User: What surface does this minibinder cover on its target, a DUF1415 domain-containing protein from a gammaproteobacterium?

Target: MSQAPPTAIELTRAWIEQFVIGLGLCPFAAAPFNRGRVHVEACESDRADDVYRAFLDLVYRLLTSEPDSMETALLVVPNTLQRFDDYLDTLESLQQALAEAGAEGMVQIASFHPHYCFDGEPADDPANYSNRSPYPMFHLLREDGLAAALESWDDPDQIPQRNIAYLRQLGIDRIRDLLTRIGVNVG

Starting binder: MEEEKKEKKEEFKEFLFEQIDEIFDILRSSGADEEYIKEFSKDLFIIIVLVVIQGEKKKAIEKLKENIDDVPDDVKEVFERLIEFLEKN

Expert: It covers a mostly helical patch. The binder's first helix meets the target's charged Asp49, Arg53 and Asp57, while its second lies along Tyr52, Leu56, Tyr60, Ala97 and Ala101. Every structure and binding outcome here is computed, with nothing measured.

User: Each trial modifies the best binder so far, the parent. What does phenylalanine in place of Ile48 do?

Expert: It is predicted to boost binding greatly, and becomes the parent. Both side chains rest against the target's Leu56, but the larger ring probably fills that hydrophobic space better. The binder's Phe45 also reaches the target's Leu98.

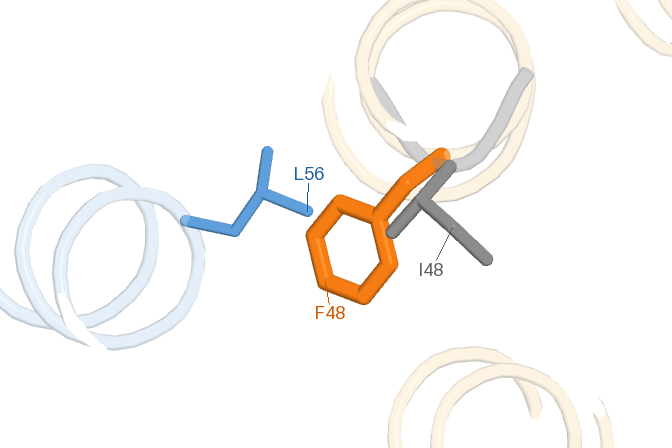
Phenylalanine in place of Ile48 beside the target's Leu56, with old side chains gray, new ones orange and target residues blue. Here and below, any dashes link polar atoms that lie close in one sampled model; only those that persist from model to model count as bonds in the text.

User: What about alanine in place of Ser41, arginine in place of Leu50 and methionine in place of Gln54?

Expert: Predicted affinity is much lower. Arg50 adds a hydrogen bond to the target's Glu100 backbone, while Met54 trades glutamine's backbone hydrogen bonds for packing. The binder's Phe45 loses the target's Tyr52, but no single mutation can be blamed.

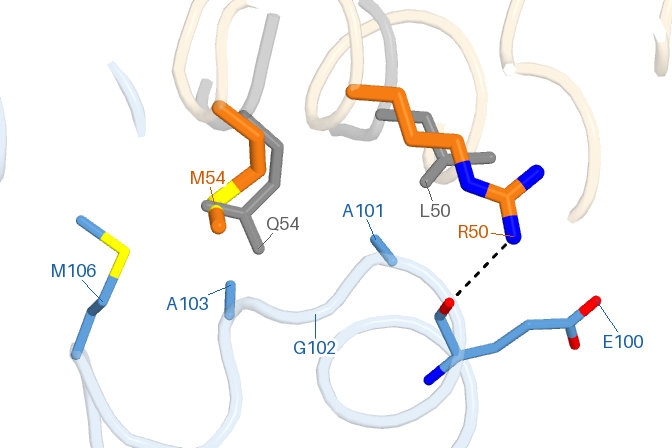
Methionine in place of Gln54 and arginine in place of Leu50, near the target's Glu100, Ala101 and Met106.

User: And aspartate in place of Glu10, glutamate in place of Ile37 and tyrosine in place of Val52?

Expert: Together they bring a large predicted loss. Glu37 pairs with the target's Arg47 but puts negative charge against its Asp49, which may repel. Asp10 only grazes the target's Tyr60, and the binder's new tyrosine reaches nothing beyond valine's partner.

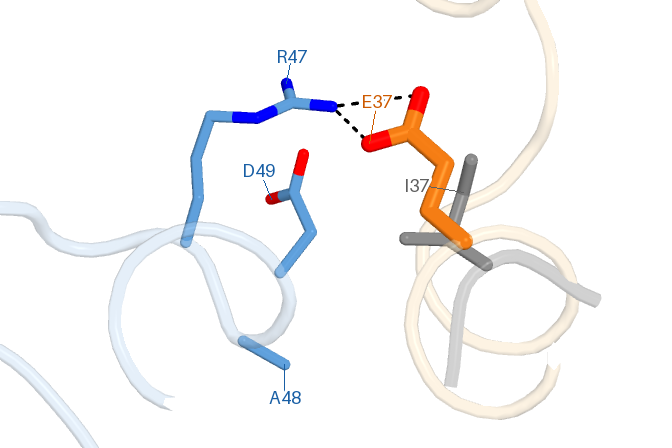
Glutamate in place of Ile37, near the target's Arg47 and Asp49.

User: How about arginine in place of Lys38, leucine in place of Ser41 and methionine in place of Ile46?

Expert: This is predicted to be very damaging. The binder shifts, with Leu41 meeting the target's Arg53 instead of Tyr52, and Met46 losing the target's Ala97 and Glu100. Leucine may be too bulky for serine's spot.

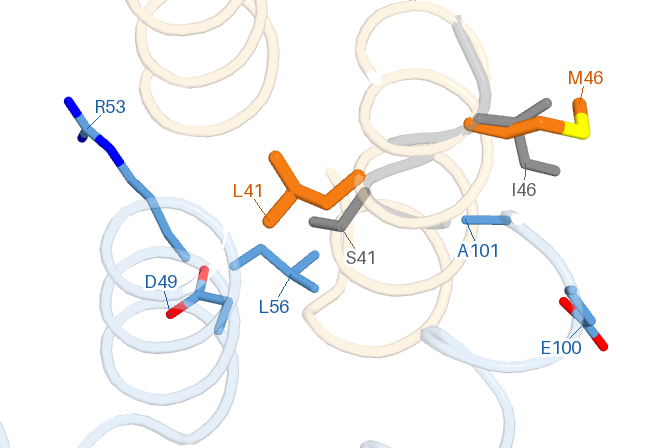
Leucine in place of Ser41 and methionine in place of Ile46, near the target's Arg53 and Ala101, with the old binder overlaid on the new pose.

User: What follows from serine in place of Glu2, aspartate in place of Ile20 and methionine in place of Gln54?

Expert: A predicted gain, making this the parent. Ile20 has no lasting partner, whereas Asp20 forms a salt bridge with the target's Arg53. Met54 gives up backbone hydrogen bonds to lie against the target's Gly102, Ala103 and Met106. Position 2 stays off the interface, so the other mutations are likelier contributors.

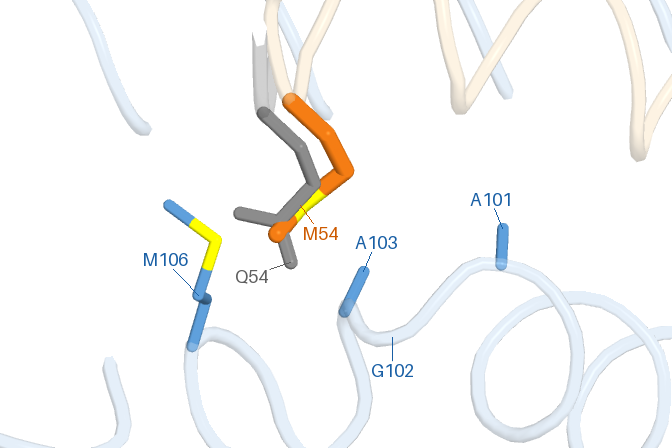
Methionine in place of Gln54, beside the target's Gly102, Ala103 and Met106.

User: And leucine in place of Lys57?

Expert: It is predicted to diminish binding sharply. Neither side chain, in the binder's third helix, holds a target contact. Yet the binder moves, and its Lys13 and Phe17 lose the target's Asp57 and Leu56, respectively. The contacts do not explain why.

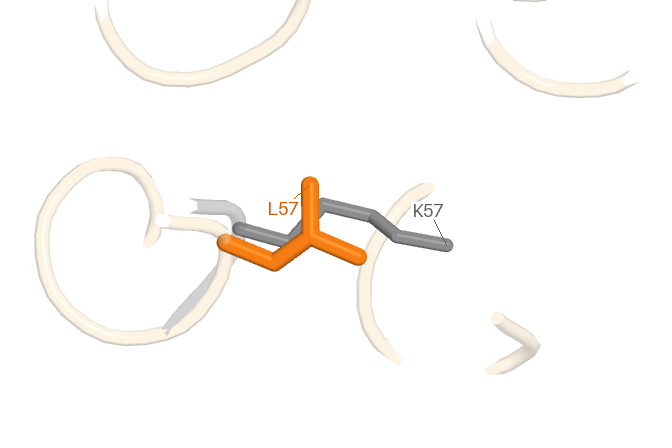
Leucine in place of Lys57, with the old binder overlaid on the new pose and no target residue close enough to draw.

User: What about alanine in place of Ser41, arginine in place of Leu50 and leucine in place of Val52?

Expert: Predicted affinity is higher, and this becomes the parent. Leu52 keeps valine's contact with the target's Tyr60 and extends to Leu56, plausibly improving hydrophobic packing. Ala41 touches the target's Asp49 as well as Tyr52, and Arg50 hydrogen-bonds to its Glu100 backbone. Ala41, Arg50 and Met54 together gave a large predicted loss earlier, so their effect seems to depend on the surrounding sequence.

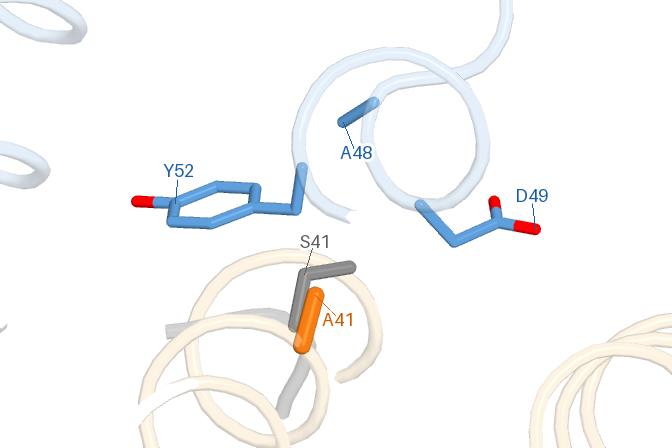
Alanine in place of Ser41, near the target's Asp49 and Tyr52.

User: How do glutamate in place of Asp21, tryptophan in place of Lys38 and histidine in place of Lys42 fare?

Expert: They are predicted to be tolerated, with little change, so the parent stays. Glu21 lacks aspartate's salt bridge to the target's Arg53. His42 swaps a hydrogen bond with the target's Gln96 for bonds to Ser93, which Trp38 also touches. These changes may offset one another.

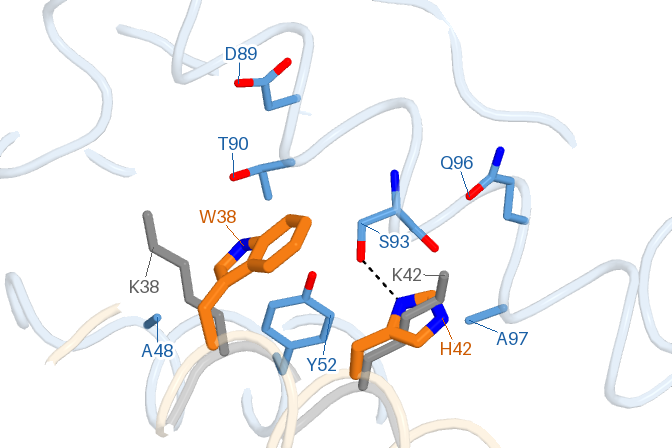
Histidine in place of Lys42 and tryptophan in place of Lys38, around the target's Tyr52, Ser93 and Gln96.

User: And tryptophan in place of Arg28, valine in place of Ile46 and tryptophan in place of Ile53?

Expert: Predicted affinity falls steeply. Trp28 cannot keep arginine's salt bridge to the target's Asp49, and the shorter Val46 loses its Ala97. Trp53 newly reaches the target's Thr64, but the binder is displaced, perhaps by that bulk.

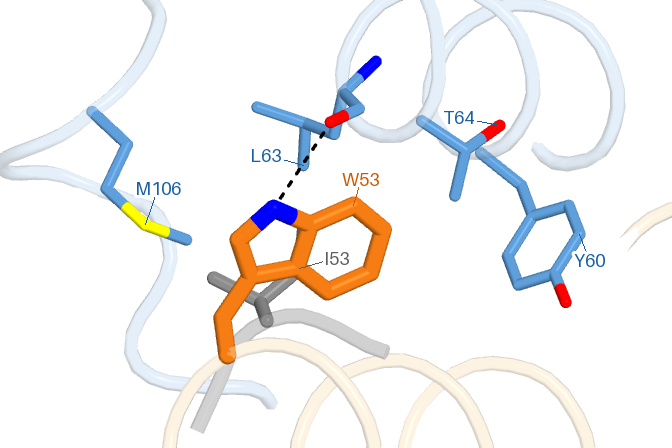
Tryptophan in place of Ile53, near the target's Tyr60, Leu63 and Thr64, with the old binder overlaid on the new pose.

User: What of aspartate in place of Phe17, arginine in place of Lys42 and isoleucine in place of Glu56?

Expert: The predicted loss is large. No reliable binding arrangement emerges, so new contacts are unknown. In the parent, Phe17 covers the target's Arg53, Leu56 and Asp57. Aspartate would remove that packing and bring like charge toward Asp57, making it a plausible culprit.

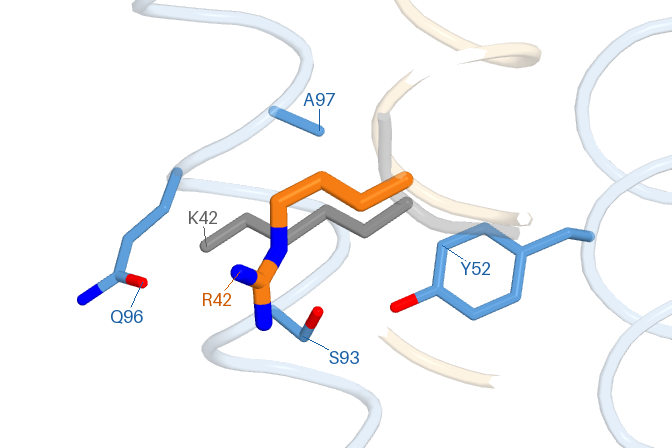
Arginine in place of Lys42, near the target's Tyr52 and Gln96, with the variant overlaid on the parent's pose.

User: And glutamate in place of Arg28, isoleucine in place of Lys42 and methionine in place of Ile53?

Expert: These are predicted to diminish binding greatly. The binder repositions, and Glu28 pairs with the target's Arg53 instead of Asp49, close to the like-charged Asp50. Ile42 cannot hydrogen-bond to the target's Gln96, and Met53 loses its Tyr60.

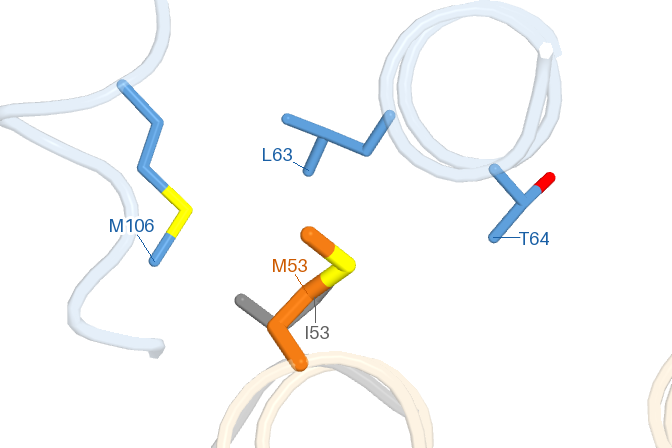
Methionine in place of Ile53, near the target's Leu63 and Met106, with the old binder overlaid on the new pose.

User: What about alanine in place of both Phe24 and Arg28, with tyrosine in place of Met54?

Expert: Predicted affinity is far lower. Both alanines lose the target's Asp49, and Tyr54 hydrogen-bonds to its Gly102 backbone but leaves Ala103 and Met106. The binder shifts whenever Arg28 is replaced, suggesting an anchoring role, though other mutations always accompany that change.

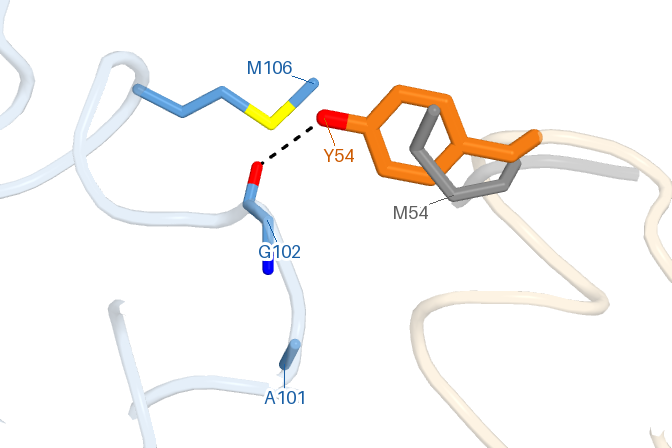
Tyrosine in place of Met54, near the target's Gly102 and Met106, with the old binder overlaid on the new pose.

User: And leucine in place of Ala41?

Expert: Alone, it is predicted to be highly damaging. Alanine sits against the target's Asp49 and Tyr52, whereas leucine meets Arg53, and the binder's Phe48 loses the target's Leu56. As with the earlier leucine here, the space seems too tight.

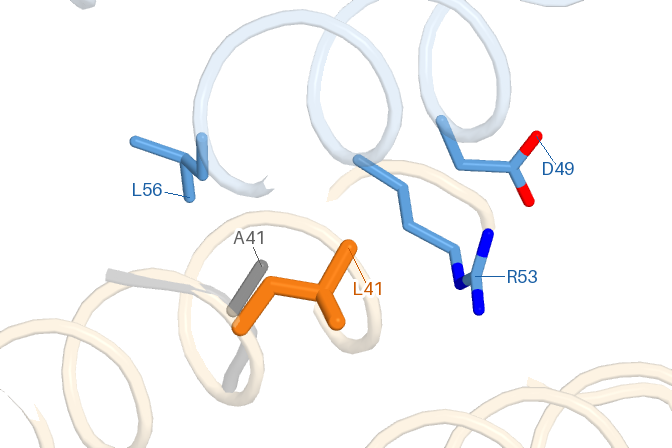
Leucine in place of Ala41, near the target's Asp49, Arg53 and Leu56, with the old binder overlaid on the new pose.

User: How about arginine in place of Lys42, alanine in place of Val49 and valine in place of Met54?

Expert: Predicted affinity is about level, and the parent stands. Arg42 exchanges the hydrogen bond to the target's Gln96 for a salt bridge with Glu100, perhaps compensating for the thinner packing of Ala49 and Val54. Arginine here therefore seems an unlikely sole cause of the earlier loss with Asp17.

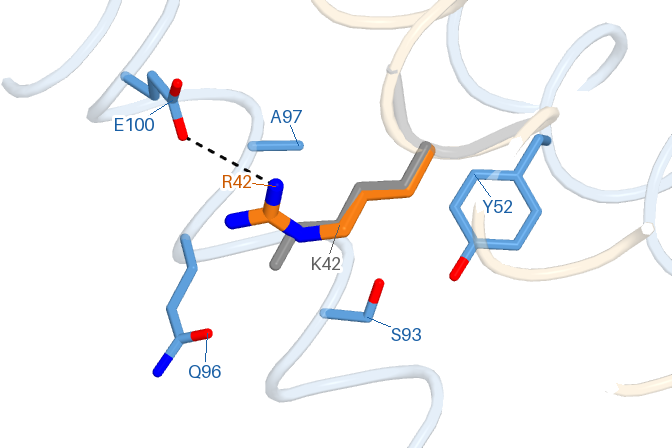
Arginine in place of Lys42, near the target's Gln96 and Glu100.

User: And glutamate in place of Asp20, methionine in place of Val49 and arginine in place of Glu56?

Expert: The result is a predicted loss. Glu20 lacks aspartate's salt bridge to the target's Arg53, and Arg56 finds no stable partner. Met49 reaches beyond the target's Ala101 to Leu56, Val59 and Ala103, but may crowd the binder's Leu52, which loses the target's Leu56.

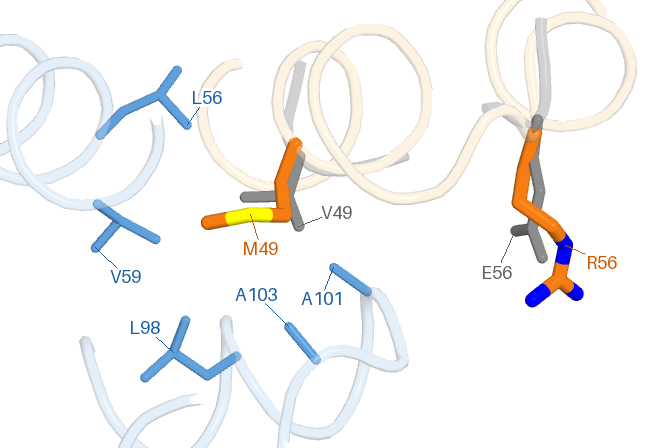
Methionine in place of Val49 and arginine in place of Glu56, with the target's Leu56, Val59 and Ala101.

User: Which design is best overall?

Expert: The parent carrying Ser2, Asp20, Ala41, Phe48, Arg50, Leu52 and Met54. Its modelled interface is confident, and its predicted affinity is far higher than at the start.

Final binder: MSEEKKEKKEEFKEFLFEQDDEIFDILRSSGADEEYIKEFAKDLFIIFVRVLIMGEKKKAIEKLKENIDDVPDDVKEVFERLIEFLEKN

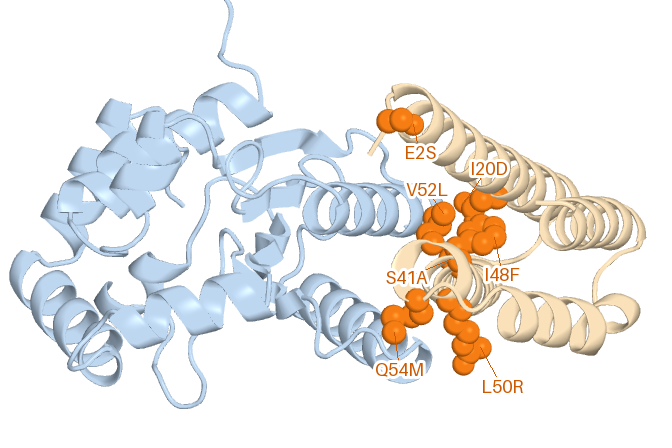
The final complex, with the target pale blue, the binder pale orange and side chains differing from the start as orange spheres.

User: What does this target want from a binder?

Expert: The predictions favor hydrophobic binder residues over the target's Tyr52, Leu56, Tyr60 and Ala101: aromatic rings at 17, 45 and 48, with aliphatic side chains at 46, 49, 52 and 53. Binder position 41 suits a small residue, while 42 accommodates lysine, histidine or arginine in the combinations tried.

Around that core, they favor complementary charges, pairing the binder's Lys13 with the target's Asp57, Asp20 and Asp21 with Arg53, and Arg28 with Asp49. They disfavor leucine at binder position 41 or 57. Less certainly, since these mutations come in groups, they argue against acids at 17 or 37, tryptophan at 53 and losing Arg28.